The target is a DUF4440 domain-containing protein from Alphaproteobacteria.

Target sequence: MDLIERAQAEVINRHDFFVEWFTGRAGEKDMEVSARAFAPDMLMIEPDGKMIRAGEIVGMITAARGKRPADFEIRVELVAARQIGNDIALVTYDEHQVIDGQKTARRSSAVFSADPEAPEGVVWRQLQETWITT

Starting antibody Fv, numbered sequentially along each chain: VH: QVQLQQWGAGLLKPSETLSLTCAVYGGSSSFHVISWIRQPPGKGLEWIGEISTGGLTEYNPSLKSRVTMSVDTSKNQFSLKVSSVTAADTAVYFCARANIRMIAFAVWGKGTTVTVSS VL: QSVLTQPPSASGTPGQRVSISCSGSSSNIGEVGVWWYQQLPGTAPKLLIFSNDERPSGVPDRFSGSKSGTSASLAISGLRSEDEADYYCAAYDGSLKALVFGTGTKVTVL

Here is the predicted structure of the unmutated complex.
Amino acid sequence: MDLIERAQAEVINRHDFFVEWFTGRAGEKDMEVSARAFAPDMLMIEPDGKMIRAGEIVGMITAARGKRPADFEIRVELVAARQIGNDIALVTYDEHQVIDGQKTARRSSAVFSADPEAPEGVVWRQLQETWITT
Amino acid sequence: QVQLQQWGAGLLKPSETLSLTCAVYGGSSSFHVISWIRQPPGKGLEWIGEISTGGLTEYNPSLKSRVTMSVDTSKNQFSLKVSSVTAADTAVYFCARANIRMIAFAVWGKGTTVTVSS
Amino acid sequence: QSVLTQPPSASGTPGQRVSISCSGSSSNIGEVGVWWYQQLPGTAPKLLIFSNDERPSGVPDRFSGSKSGTSASLAISGLRSEDEADYYCAAYDGSLKALVFGTGTKVTVL
């Protein structure tokens, strides 16, 4: 698989994992694998502009196990992807969530680099999310 | 706004089971994560554990063998049981509701004083 | 025992700045961050700071938080008599798989 295909697979598979983790259906071994998907210096910007500091993303995901109701769903729609040079993939996707019957949507831009130790061969370097309003 | 009310037996003898209830009122959410936190007289806060509306629990390892939490989802009532109590279990017991976005206890009950006689 | 250590007390006069440290480890503050709670005498704790330095609505900006590595600090600028309380840091510890509270700091306004 090329770099773009790996990054697109990572977006999909990681959000499938998030559903299992935040509803409490995934175990510690699954989290240990998933943690290797995130670069140690990854930055995340939430839709309201809050920045999650480097080094805290995995810990915050770990702490949030079981914090979503059983109807929590994520549906990812891939929007665009491109490679920058030899080493960087940029993926734009829409994320639709259901939480306790309430629906939201966000558009995200994510930056990936190749890493053979990562579950899908790429690591998340940066994520920025924006609310999609209807 | 979300409010918590708590109740239960306040005076126990050694070896009895402590039983407390926390009820969630108000707010728009049907999903809750409730923690129990205790504070012995003149001492600090100790997290006992948490339970979600779905029944998922996580207990402080230091207390896990004696602690059981349960939920009655029809009443939004969350219960704590601590078995085989001793004087060391004398404390004010708080329930607190987690705010999902803040990953923090934004709403607290008023506390229930539990005294275990010597 | 507590894995988050705070000084047992701190004091200042009205208008001064008081800082409270919280010492943790890579398995808690270092990887997750820190939260702060204020407990006025005879009351339940109140969330003061979340995610290292964020203030919930209604918390004055004279309360500020910071984190450096595995340690954190709460600062109270413009100290007021109503700030006399116990202050607790808190963090999730990934090794213990438990929420932990710091040892607590009593702030006295002189």

All structures and binding outcomes described here are computed rather than measured.

## Mutant 1: VL Asn52→His

In the starting design, which serves as the first lead, VL Asn52 of CDR-L2 hydrogen-bonds to target Glu56. The binder bearing histidine here is predicted to hold the target far worse. No reliable pose emerges, but the bulkier ring may be unable to reproduce the amide's bonding geometry.

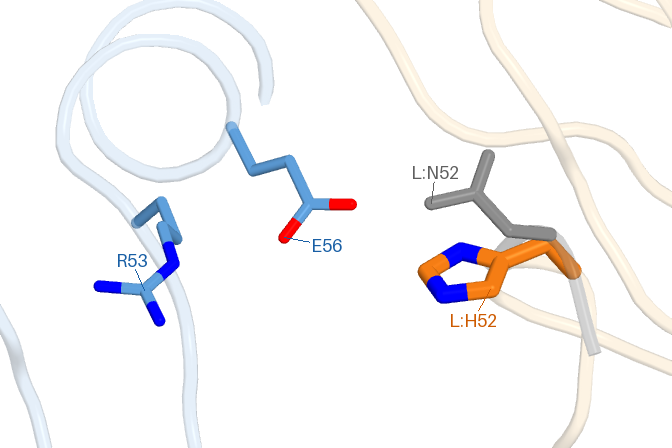
VL Asn52→His near target Arg53 and Glu56, with the old side chain gray, the new one orange and target residues blue. Only one of the repeated predictions is pictured each time, with dashes for its possible hydrogen bonds; the text goes by what most predictions agree on, which may be fewer bonds.

## Mutant 2: VH Ser52→His + VL Gly30→Leu

VH Ser52 in CDR-H2 grazes target Gly66, and VL Gly30 in CDR-L1 grazes target Gly55. Taken together, the edits appear to disfavor binding in the model. The mutant's placement is uncertain, and although either larger side chain could crowd the target, their effects cannot be separated.

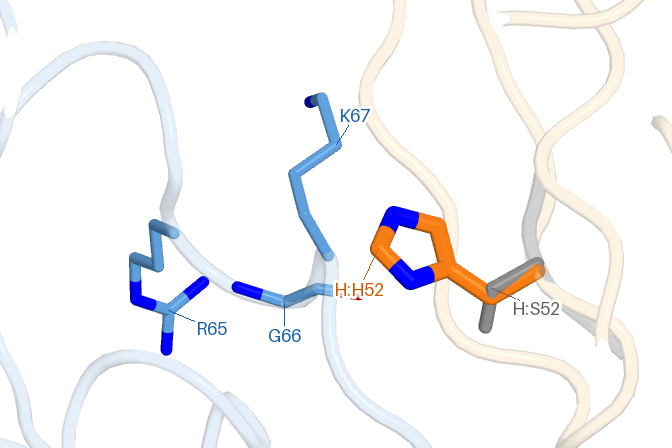
VH Ser52→His, laid onto the lead's pose, with target Arg65, Gly66 and Lys67.

## Mutant 3: VH Glu50→Gln

VH Glu50 in CDR-H2 forms a salt bridge with Lys67, in a target loop. When glutamine is modeled here, the complex is strongly destabilized and has no dependable pose. Because glutamine keeps roughly the shape of glutamate, the missing negative charge is the likely cause.

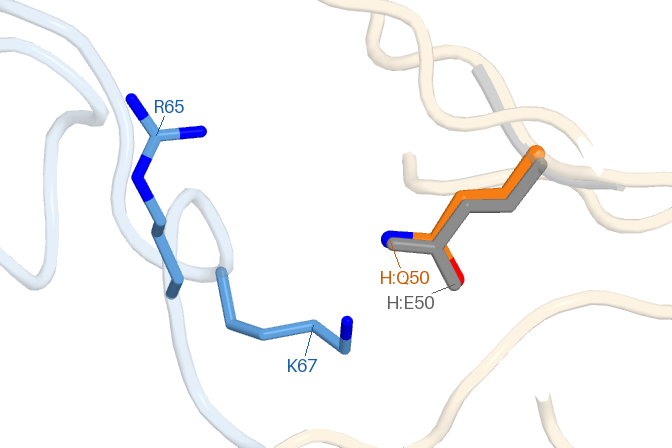
VH Glu50→Gln, laid onto the lead's pose, with target Arg65 and Lys67.

## Mutant 4: VL Ser51→Asn + VL Lys97→Ser

VL Ser51 in CDR-L2 hydrogen-bonds to target Lys50, while VL Lys97 in CDR-L3 lies against target Glu28 and forms a salt bridge with it. With both edits, the binder is expected to bind far less tightly. The new contacts are unresolved. Serine cannot replace the lysine's charge, but the asparagine may also contribute to the loss.

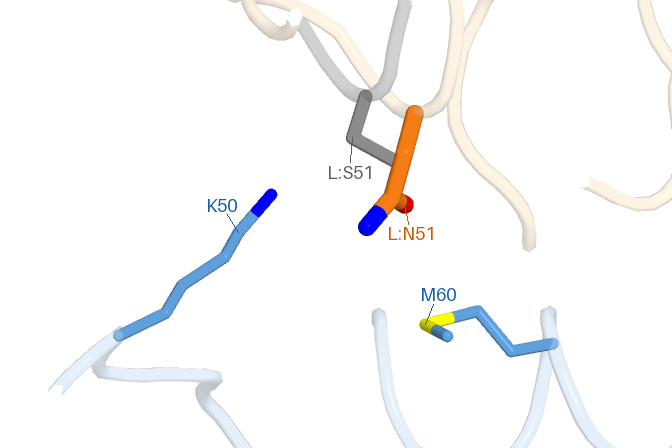
VL Ser51→Asn with target Lys50 and Met60.

## Mutant 5: VH Ser30→Arg + VL Val32→Gln

VH Ser30 in CDR-H1 hydrogen-bonds to target Asp100 through both backbone and side chain, and VL Val32 in CDR-L1 rests on target Gly59. The pair amounts to a large loss in predicted binding. No trustworthy pose shows why, though long polar side chains may fit poorly where compact ones approach the target closely.

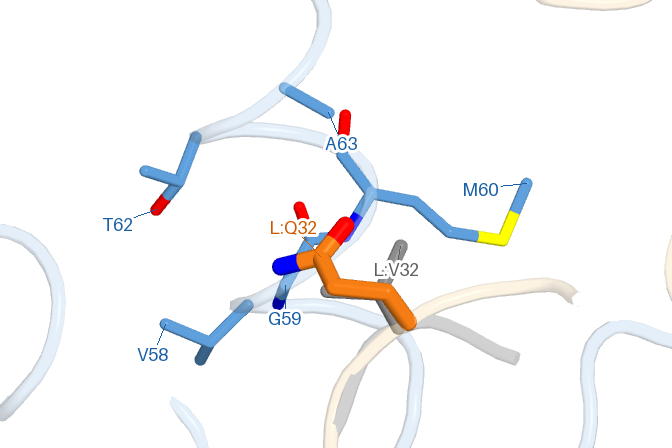
VL Val32→Gln, laid onto the lead's pose, with target Val58, Gly59, Met60, Thr62 and Ala63.

## Mutant 6: VH Ser52→Gly

This edit removes the side chain of VH Ser52, a residue that only brushes target Gly66. The binder bearing it is predicted to adhere far worse than the current lead. It cannot be placed reliably, and so slight a contact does not explain the loss. Glycine may make CDR-H2 too flexible.

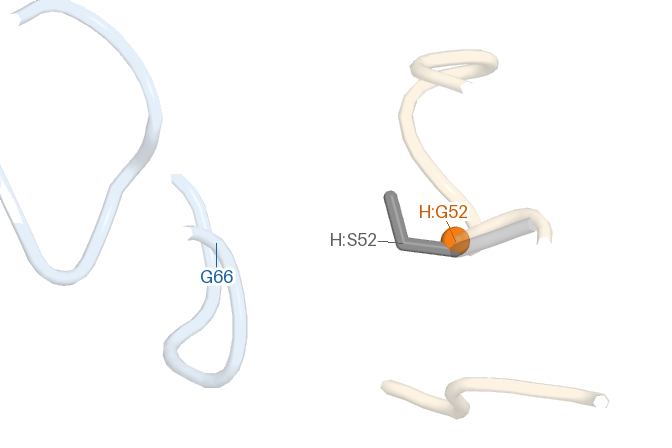
VH Ser52→Gly, laid onto the lead's pose, with target Gly66.

## Mutant 7: VL Glu31→Thr

VL Glu31 in CDR-L1 skims a target helix at Gly55, Glu56, Gly59 and Met60. Taken on its own, threonine appears to disfavor binding in the prediction. Its contacts are uncertain, but the result suggests that glutamate's reach or charge is useful here.

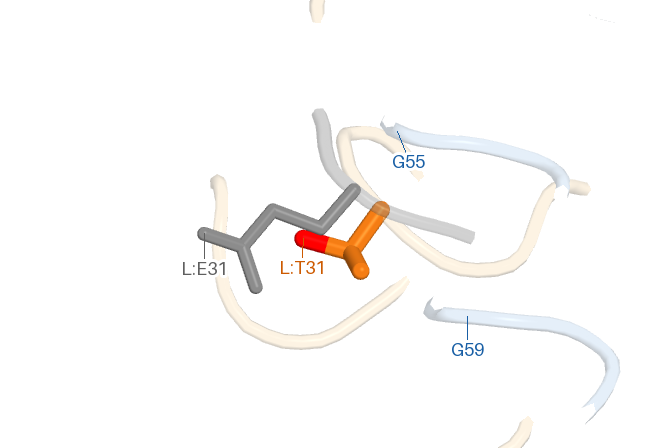
VL Glu31→Thr with target Gly55 and Gly59.

## Mutant 8: VH Ile100→Leu + VL Val32→Thr

VH Ile100 in CDR-H3 leans against target Arg68, and VL Val32 covers target Gly59. When both edits are modeled, the complex is destabilized and its arrangement becomes unclear. Both roughly preserve size, so altered branching at the first site or added polarity at the second may be responsible.

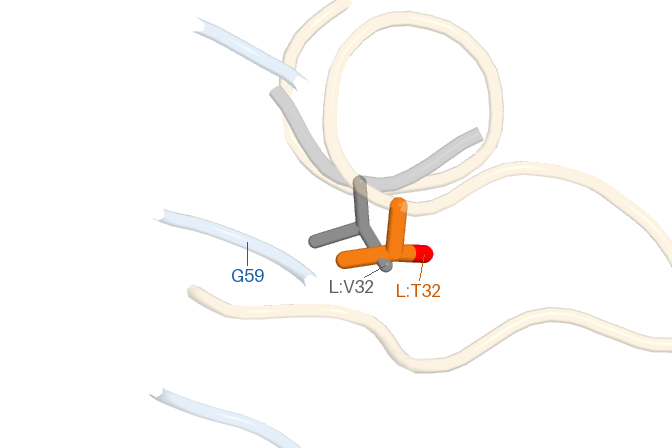
VL Val32→Thr with target Gly59.

## Mutant 9: VL Ser51→Tyr

VL Ser51 hydrogen-bonds to Lys50, on a target strand. With tyrosine in its place, the binder is expected to bind much less tightly. The model settles on no clear pose. Tyrosine retains a hydroxyl but carries it on a large ring, which probably does not fit where serine does.

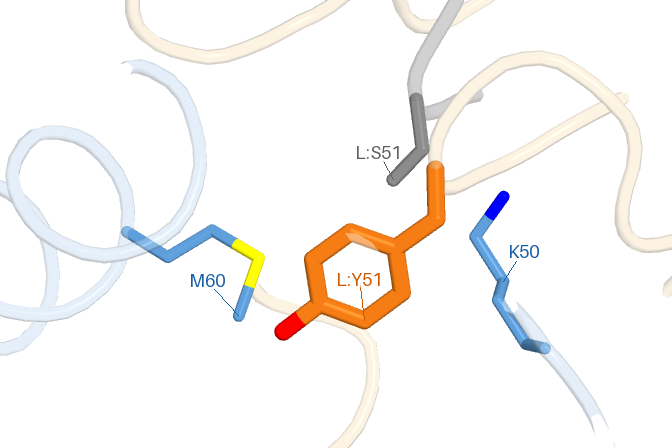
VL Ser51→Tyr with target Lys50 and Met60.

## Mutant 10: VL Gly30→Glu

VL Gly30 makes only glancing contact with target Gly55. Glutamate counts as a gain in predicted binding, and this mutant becomes the current lead. The new residue lightly touches target Gly55 and Glu56, which does not explain the improvement. Longer-range attraction to target Arg53 or a less flexible CDR-L1 might contribute.

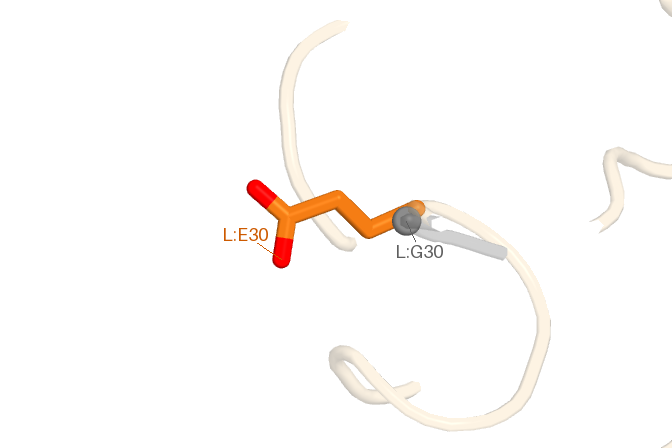
Close-up of VL Gly30→Glu, with no target residue near enough to be drawn.

## Mutant 11: VH Glu50→Ser

In the current lead, which now carries VL Glu30, VH Glu50 still pairs with target Lys67. The binder bearing serine here is predicted to hold the target far worse, and its position is poorly defined. Since glutamine also fares badly, the site probably needs a negative charge, for which a neutral polar group is no substitute.

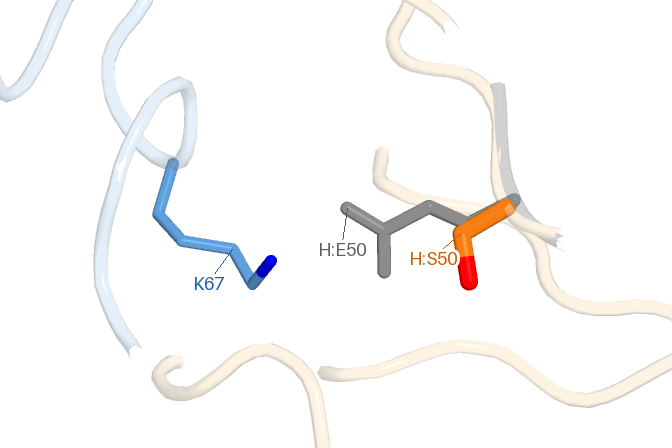
VH Glu50→Ser, laid onto the lead's pose, with target Lys67.

## Mutant 12: VL Phe50→His

The framework residue VL Phe50 just reaches target Lys50. Taken alone, histidine appears about neutral for predicted binding, and the edit is not kept. It makes no persistent target contact, while elsewhere VH Glu58 comes near the like-charged target Glu28. The phenylalanine's marginal contact seems to contribute little.

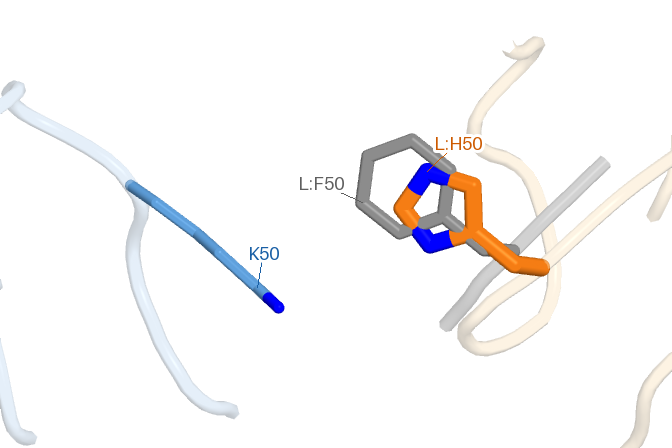
VL Phe50→His with target Lys50.

## Mutant 13: VL Glu31→Leu + VL Lys97→Asn

VL Glu31 brushes target Gly55, Glu56 and Gly59, and VL Lys97 lies against target Glu28 in a salt bridge. When the two edits are modeled, the complex is greatly destabilized, leaving no contacts that can be assigned with confidence. Both remove a charge, as do the earlier unfavorable substitutions at these positions, so either could account for the loss.

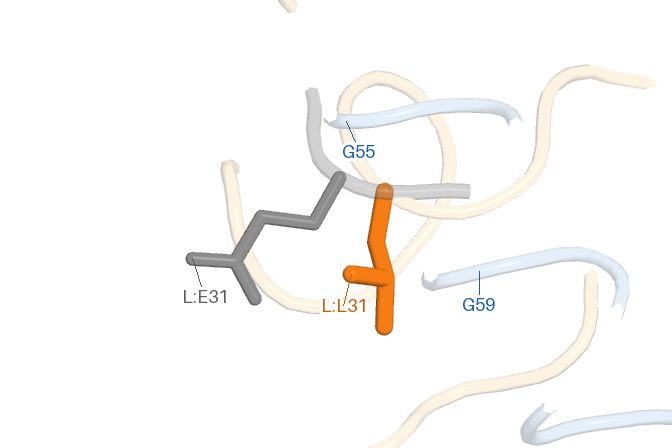
VL Glu31→Leu with target Gly55 and Gly59.

## Mutant 14: VL Asp53→Ile

VL Asp53 in CDR-L2 has no lasting contact with the target in the current lead. With isoleucine, the binder is expected to bind far less tightly. No reliable pose results, and the contacts offer no explanation. Aspartate may support the loop's shape or complement the positive charges of target Lys50 and Arg53.

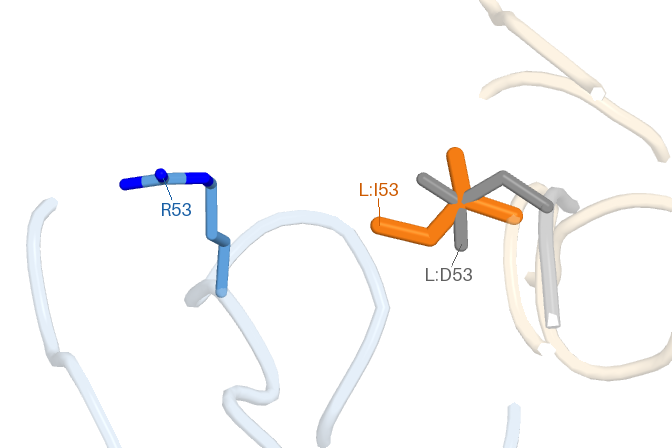
VL Asp53→Ile with target Arg53.

## Mutant 15: VH Leu56→Asp

VH Leu56 in CDR-H2 sits against target Gly66. Aspartate is a major setback for predicted binding. The mutant's geometry is uncertain, but a carboxylate would plausibly be costly to desolvate against a glycine, which offers no compensating charge.

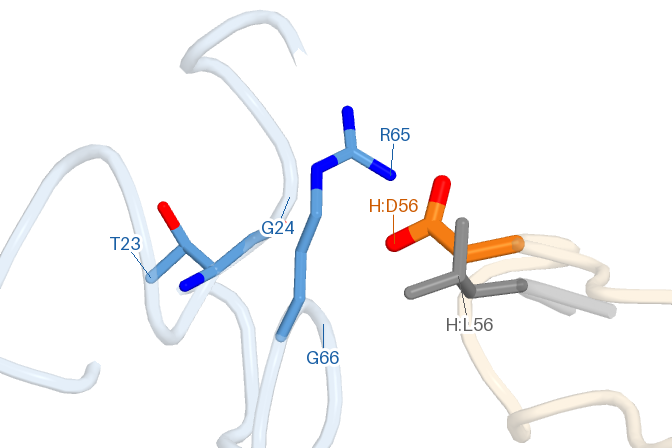
VH Leu56→Asp with target Thr23, Gly24, Arg65 and Gly66.

## Mutant 16: VH Ala98→Tyr

VH Ala98 in CDR-H3 makes no consistent target contact. The binder bearing tyrosine here is predicted to adhere far better than the current lead, and replaces it. VH Tyr98 packs against target Lys67, while VH Ile100 gives up its own contact with that residue. The ring probably provides a broader surface for the lysine's aliphatic stem, complementing the salt bridge from VH Glu50.

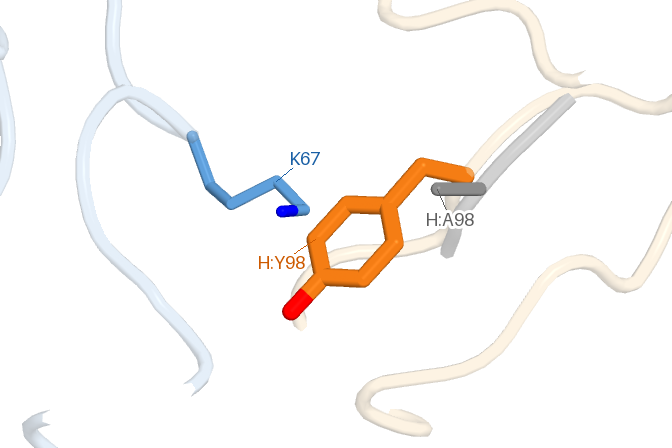
VH Ala98→Tyr with target Lys67.

## Mutant 17: VH Ser52→Asn + VL Gly94→Leu

VH Ser52 lightly touches target Gly66, and VL Gly94 in CDR-L3 has no stable target contact. Taken together, the edits appear to favor binding in the model, and both are kept.

VH Asn52 hydrogen-bonds to the backbone of target Gly66, and VL Leu94 rests on target Gly59 and Thr62. Target Arg53 gains a backbone hydrogen bond from VL Glu30 and a salt bridge with VL Glu31, which also settles against target Gly55. In exchange, VH Ser30 loses its hydrogen bonds to target Asp100, and VH Leu56 its packing against target Gly66. The new contacts presumably outweigh those lost, though neither edit can be credited alone.

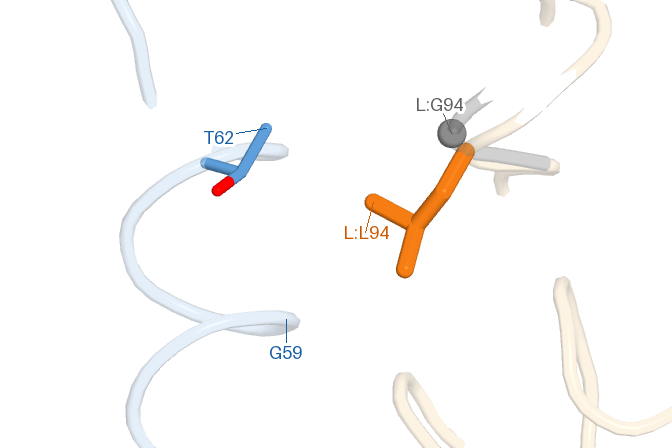
VL Gly94→Leu with target Gly59 and Thr62.

## The final design and the target's preferences

Mutant 17 is the best design overall, carrying VH Ser52→Asn + VH Ala98→Tyr + VL Gly30→Glu + VL Gly94→Leu. It is predicted to bind far better than the starting design, and its interface is modeled with confidence.

Final sequence: VH: QVQLQQWGAGLLKPSETLSLTCAVYGGSSSFHVISWIRQPPGKGLEWIGEINTGGLTEYNPSLKSRVTMSVDTSKNQFSLKVSSVTAADTAVYFCARYNIRMIAFAVWGKGTTVTVSS VL: QSVLTQPPSASGTPGQRVSISCSGSSSNIEEVGVWWYQQLPGTAPKLLIFSNDERPSGVPDRFSGSKSGTSASLAISGLRSEDEADYYCAAYDLSLKALVFGTGTKVTVL

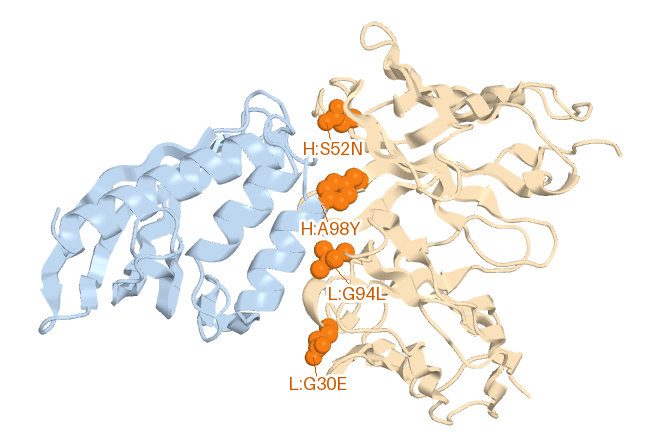
The whole final complex, with the target pale blue, the binder pale orange and side chains that differ from the start as orange spheres.

The predictions favor a binder that surrounds target Lys67 with a negative charge at VH 50, an aromatic ring at VH 98, and nonpolar packing from VH Phe31 and Val33. Along the same target loop, VH Phe31 also covers Arg68 and Pro69, VH Ile100 meets Arg68, and VH Asn52 bonds to the backbone of Gly66. VH Ser29 adds a hydrogen bond to target Asp100.

The target helix around Gly59 appears to suit nonpolar surfaces, supplied by VL Val32, Tyr92 and Leu94, although the leucine is tested only alongside VH Asn52. Around this patch the models favor complementary charges. VL Glu30 and Glu31 lie by target Arg53, VL Asp53 and Glu54 pair with target Lys50, VL Lys67 with target Glu56, and VL Lys97 with target Glu28.

The predictions argue against neutralizing VH Glu50, VL Glu31 or VL Asp53, and against glycine at VH 52, aspartate at VH 56, or a ring at VL 51 or VL 52. They favor keeping the existing salt bridges while adding packing from small residues that do not yet engage the target.